# A minibinder against Acidaminobacter thioredoxin

The target was thioredoxin from Acidaminobacter.

Target sequence: MPNLMIPIESKAHLTQLLESEEILVVYFSSVDCSVCHSVRPKLEALLSEVPVKIAQVESTKFVDIAGQHLIFAMPTVLIFQEGKEILRESRFIDFQKIERLMSLAFD

Starting minibinder: SERKLLDKFLKLFKKLGEYNPEFRKYYEELRENKDDQSEKEIKVQIEIIKAFFKKKGLDEYLEEVLQ

Predicted starting complex, target first:
């Protein structure tokens, strides 16, 4: 079963997830980004058996969050551990790198 | 056009990158993706750049580009 993304509804919502989750995956996308539409299902499938949440930020709605996190290409995948950014992949996502990080983190 | 405005921001990042390597990194990221983006995607990117400058308290550079 794919790991379905949680749409972020506010900055406070993202902050709460960053505080509550030991590891959080954050996916920055926009409705106008064609690459984002193809990457989303691949990321959801990749993490189907990984016990993490994937927060999806719609950058057209949350430009302030995107600016704060230096999102200069889309899509961007950020992975946080205990609120600290430990991985950043932009545009042409290296899924093998993400998978290996998750394997090490949950091994 | 939105592409011309993005080019102005790229020039700004390149100029600032002469003094701050983080801005050079931002310039390289934006330059690499510019030609691969649609006009709608570039419009979103511009709004993100504006938000970045406002967050950093660099509104004067933003005003210079937008005039």
């Amino acid at each position: 079963m794919p790991n379905l993304m949680i749409p972020i509804e506010s900055k406070a919502h993202l902050t709460q997830l960053l505080e509550s989750e030991e590891i959080l995956v954050v996916y920055f996308s926009s409705v106008d980004c064609s690459v984002c539409h193809s990457v989303r299902p691949k990321l959801e499938a990749l993490l189907s058996e990984v016990p993490v949440k994937i927060a999806q930020v719609e950058s057209t709605k949350f430009v302030d969050i995107a600016g704060q996190h230096l999102i200069f290409a889309m899509p961007t995948v950020l992975i946080f551990q205990e609120g600290k950014e430990i991985l950043r992949e932009s545009r042409f996502i290296d899924f093998q790198k993400i998978e290996r990080l998750m394997s090490l983190a949950f091994d | 056009s939105e592409r011309k405005l993005l080019d102005k921001f790229l020039k700004l990042f390149k100029k600032l990158g002469e003094y701050n390597p983080e801005f050079r990194k931002y310039y390289e990221e934006l330059r690499e993706n510019k030609d691969d983006q649609s006009e709608k995607e570039i419009k979103v990117q511009i709004e993100i750049i504006k938000a970045f400058f406002k967050k950093k308290g660099l509104d004067e550079y933003l005003e210079e580009v937008l005039q």

All the structures and changes in binding here came from computation, with nothing measured.

## Around the target's Phe72

The first mutant, Y26R, was a poorer predicted binder than the starting design, our initial reference. In the binder's second helix, Tyr26 had rested against the target's Leu70 and Phe72. Arginine kept both contacts but brought a positive charge close to the target's Arg88. Repulsion and the loss of an aromatic ring probably outweighed the few contacts gained elsewhere.

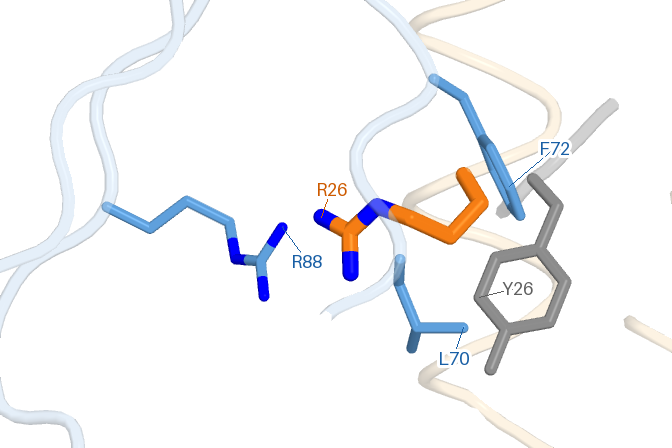
Y26R beside Leu70, Phe72 and Arg88, with the old side chain gray, the new one orange and target residues blue. The close-ups each come from a single predicted structure, whose polar contacts are dashed; the text follows the consensus of the predictions, so the two can differ.

With D36L and I49F together, the modelled interface deteriorated sharply. In helix 2, Leu36 preserved aspartate's backbone hydrogen bond to the target's Arg91 and also reached Phe92. In helix 3, Phe49 met the target's Phe72, as isoleucine had, while binder Glu47 lost touch with target Val63. Either the lost charge or the added bulk might have been responsible.

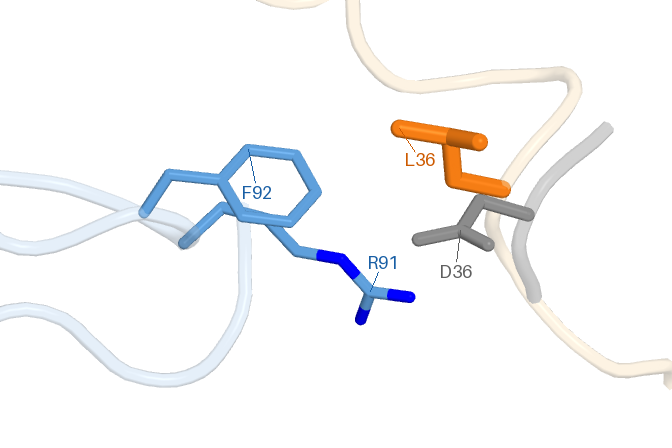
D36L with the target's Arg91 and Phe92.

I49V on its own scored below the reference. Valine still reached the target's Phe72, but with one carbon fewer than isoleucine, it may have covered the ring less fully.

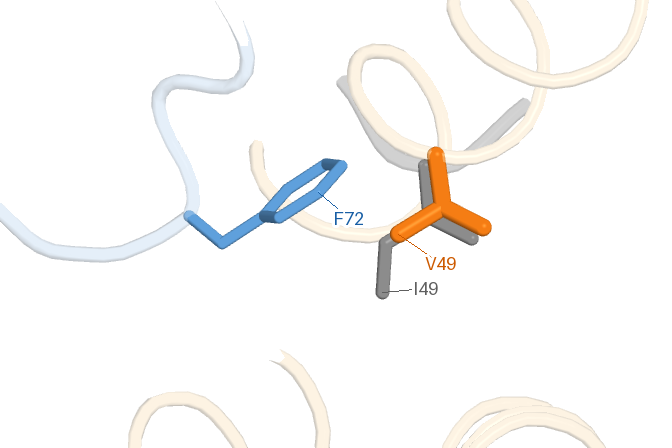
I49V with the target's Phe72.

## The target's Thr60, Arg91 and Leu70

V44F was expected to reduce affinity greatly. Val44, in helix 3, had sat against the target's Thr60, and with phenylalanine the binder could no longer be placed reliably. Presumably the site had too little room for a ring.

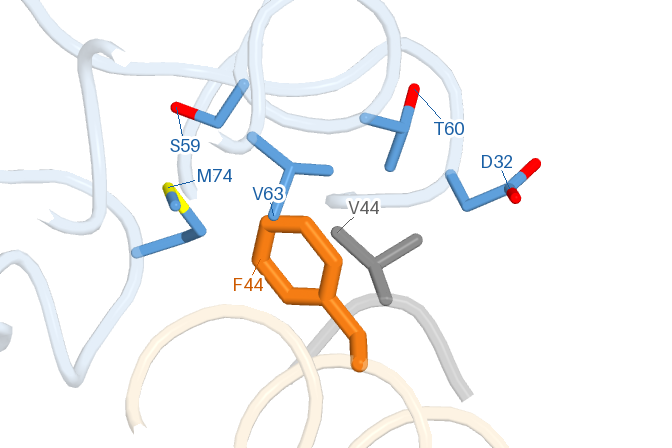
V44F among the target's Asp32, Ser59, Thr60, Val63 and Met74.

N33E made the modelled interaction much weaker. Asn33, in helix 2, had lain against the target's Arg91, so an acid might have seemed a natural partner. Yet the binding mode became uncertain, suggesting that a longer, charged side chain fitted poorly.

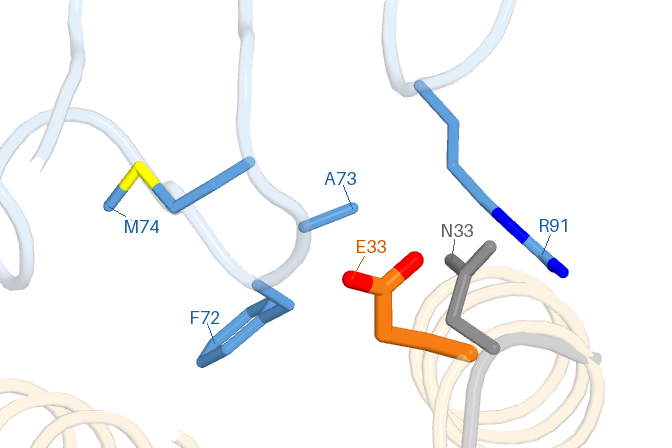
N33E near the target's Phe72, Ala73, Met74 and Arg91.

Next came K56F, and the modelled interface improved. Lys56, in helix 3, had made no lasting contact with the target, whereas phenylalanine reached Leu70, plausibly extending the hydrophobic interface. Binder Phe52 also picked up target Gly67, and binder Asn33 gained a hydrogen bond to Arg91. This mutant became the reference.

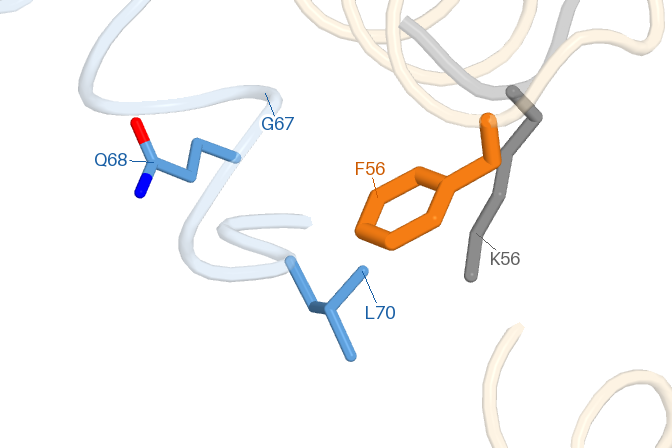
K56F with the target's Gly67, Gln68 and Leu70.

N33M scored far below that new reference. Methionine touched the target's Ala73 and Met74 as well as Arg91, but gave up asparagine's hydrogen bond, and binder Glu29 lost contact with Phe72. Extra nonpolar contact apparently could not replace the fit of a small polar group.

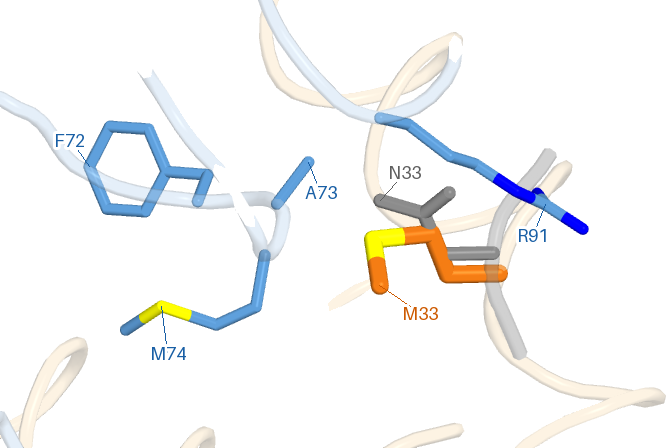
N33M near the target's Phe72, Ala73, Met74 and Arg91.

Y26R, now combined with Phe56, gave a much poorer predicted binder. Arginine again approached the target's Arg88, and this time it kept only Phe72 of tyrosine's two partners, losing Leu70. Several other contacts rearranged, with both gains and losses at Arg91. Both tests were consistent with a positive charge being unwelcome here.

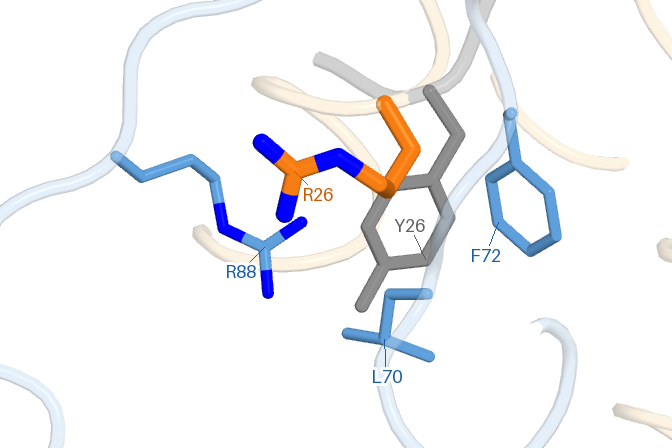
Y26R with the target's Leu70, Phe72 and Arg88.

## The target's Val63 helix and Arg91 loop

E47D left the modelled interaction essentially unchanged, and the reference kept its glutamate. Both acids touched the target's Val63 from helix 3, so side-chain length seemed to matter little.

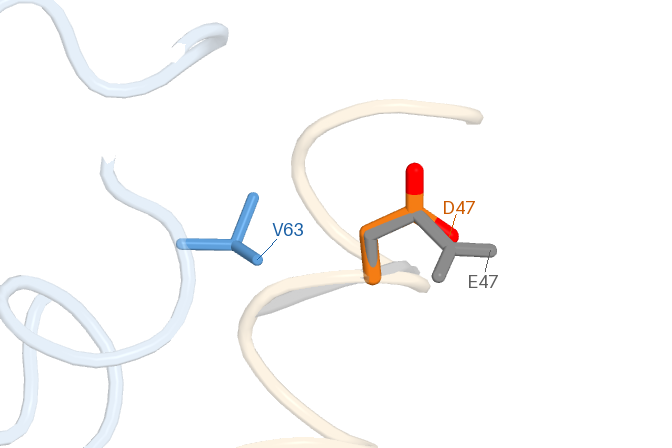
E47D with the target's Val63.

One residue along, I48Y was expected to reduce affinity severely. Ile48 had nestled against the target's Val63 and Ala66, while tyrosine yielded no dependable arrangement of the complex. As at position 44, a large ring probably overfilled a space suited to a branched aliphatic residue.

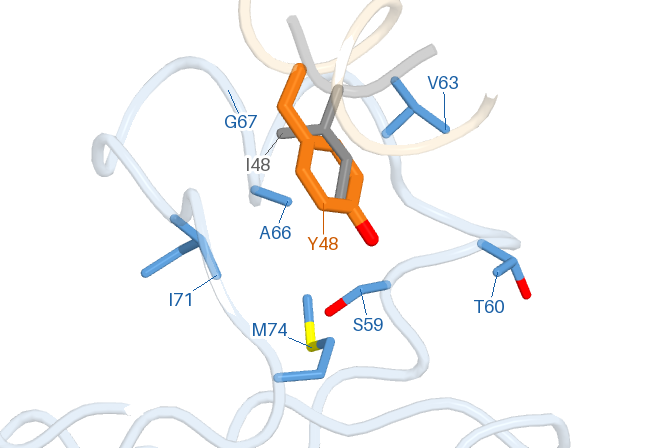
I48Y amid target residues including Thr60, Val63, Ala66 and Ile71.

With N33D, the modelled interface deteriorated badly. Aspartate exchanged asparagine's hydrogen bond for a salt bridge to the target's Arg91 and touched Ala73, while binder Glu29 again came away from Phe72. Aspartate is about the size of asparagine, so bulk could not explain all three substitutions. The site seemed to prefer a side chain that was at once small, polar and neutral.

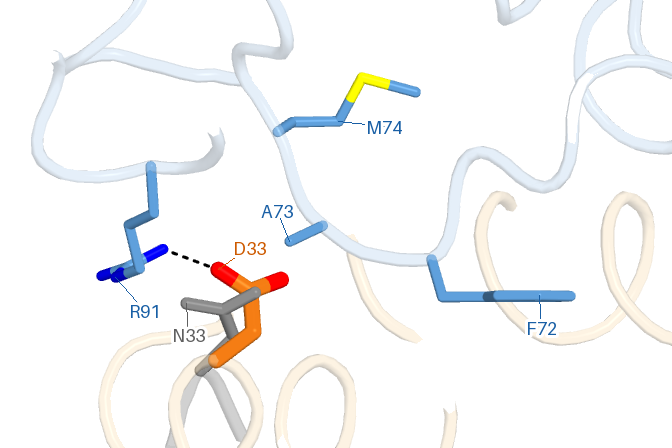
N33D near the target's Phe72, Ala73, Met74 and Arg91.

## Beside the target's Asp32 and Cys33

The charge reversal E41K produced a far poorer predicted binder. Glu41, in helix 3, had contacted the target's Asp32 and Cys33, and in some models it had formed a salt bridge with Arg91. With lysine, no convincing complex emerged, perhaps because that attraction had turned into repulsion.

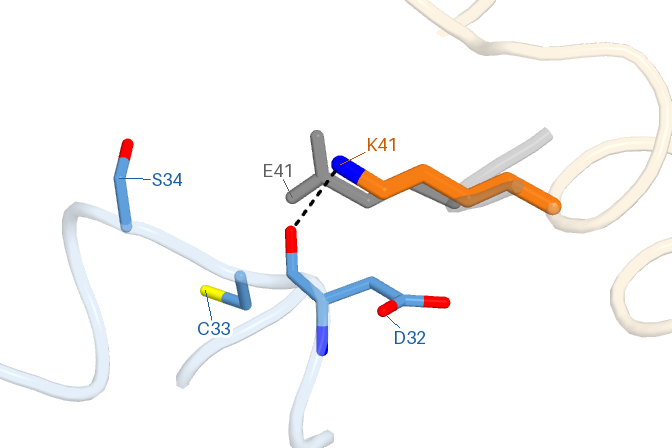
E41K by the target's Asp32, Cys33 and Ser34.

K40T weakened the modelled interaction. Threonine, like lysine, touched the target's Asp32 from helix 3, so the contacts alone did not explain the drop. Losing a positive charge near that acid was one possible cause.

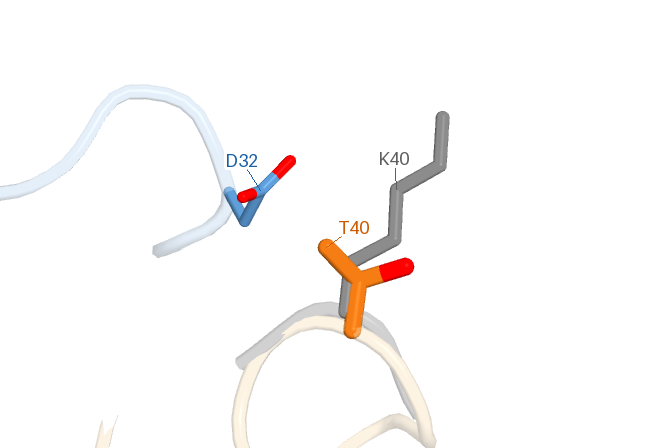
K40T with the target's Asp32.

E41R scored far below the reference. As with lysine, glutamate's fit against the target's Asp32 and Cys33 gave way to an uncertain binding mode. Although Asp32 was close, neither base suited this position, which may have been influenced more by Arg91.

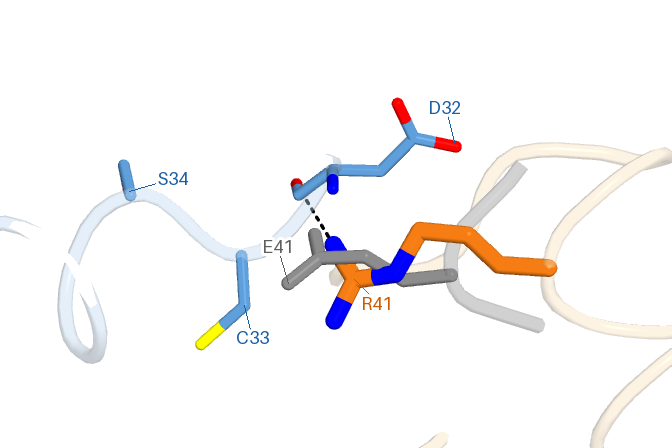
E41R by the target's Asp32, Cys33 and Ser34.

## Along the binder's third helix

K55I was expected to enhance affinity. Lys55 had touched the target's Gln68 while sitting near the positive charge of target Lys11. Isoleucine removed that likely repulsion, kept Gln68 and added Asp64. Binder Asn33 also gained a hydrogen bond to the backbone of Phe72. The mutation was carried forward, alongside K56F, into a new reference.

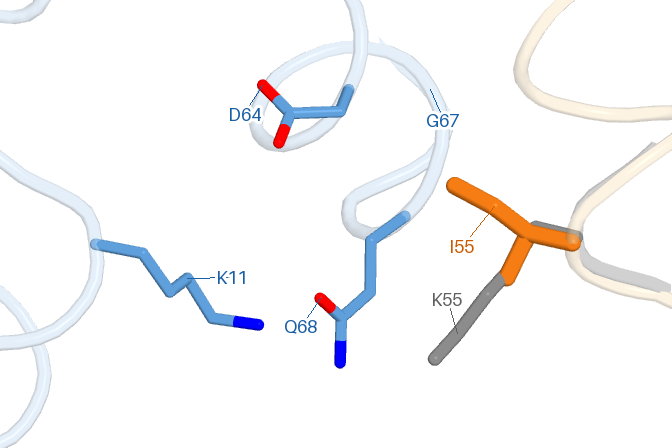
K55I with the target's Lys11, Asp64, Gly67 and Gln68.

The double mutant Q45I and D59K was a better predicted binder than that reference, and both mutations were kept. Gln45 had touched the target's Phe72 and hydrogen-bonded to the backbone of Ile71. Isoleucine surrendered that bond but lay against both Phe72 and Ala73. Position 59, in helix 4, had no consistent target contact with either side chain.

Elsewhere, binder Val44 reached Met74, Glu41 regained its salt bridge to Arg91, and Asp36 recovered its backbone hydrogen bond there. The binder's Glu32 and Asn33 lost their hydrogen bonds to the target. Better hydrophobic packing was a plausible explanation, but neither mutation was tested alone, so neither could be credited.

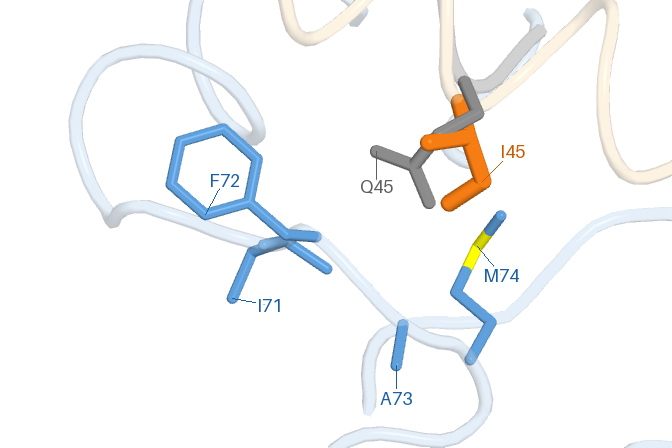
Q45I with the target's Ile71, Phe72, Ala73 and Met74.

## What this target wants from a binder

The best design carried Q45I, K55I, K56F and D59K. It was a far better predicted binder than the start, with a confidently modelled interface.

Final minibinder: SERKLLDKFLKLFKKLGEYNPEFRKYYEELRENKDDQSEKEIKVIIEIIKAFFKIFGLKEYLEEVLQ

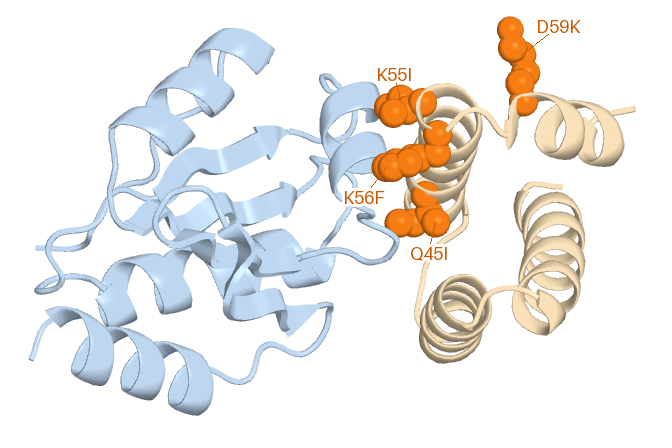
The whole final complex, with the target pale blue, the binder pale orange and side chains that differ from the start as orange spheres.

Above all, the predictions favored hydrophobic cover for the target's Leu70 and Phe72. The binder's Tyr26 and Phe52 touched both, while Leu30, Ile45, Ile48 and Ile49 gathered around Phe72. Isoleucine at 55 and phenylalanine at 56 extended that cover to the target's Asp64, Gln68 and Leu70, doing better than the original lysines.

Size mattered too. The models preferred compact, branched residues at binder positions 44 and 48, where aromatic rings fared very poorly, and isoleucine over valine at 49. Position 47 accepted either acid.

At the polar edge, they favored asparagine at 33, lysine at 40 and glutamate at 41. The binder's Glu41 and Asp36 both formed salt bridges with the target's Arg91 in the final model, though Asp36 was never changed alone. The predictions argued against arginine at 26, a base at 41, and an acid or methionine at 33, where even a new salt bridge came with much weaker modelled binding.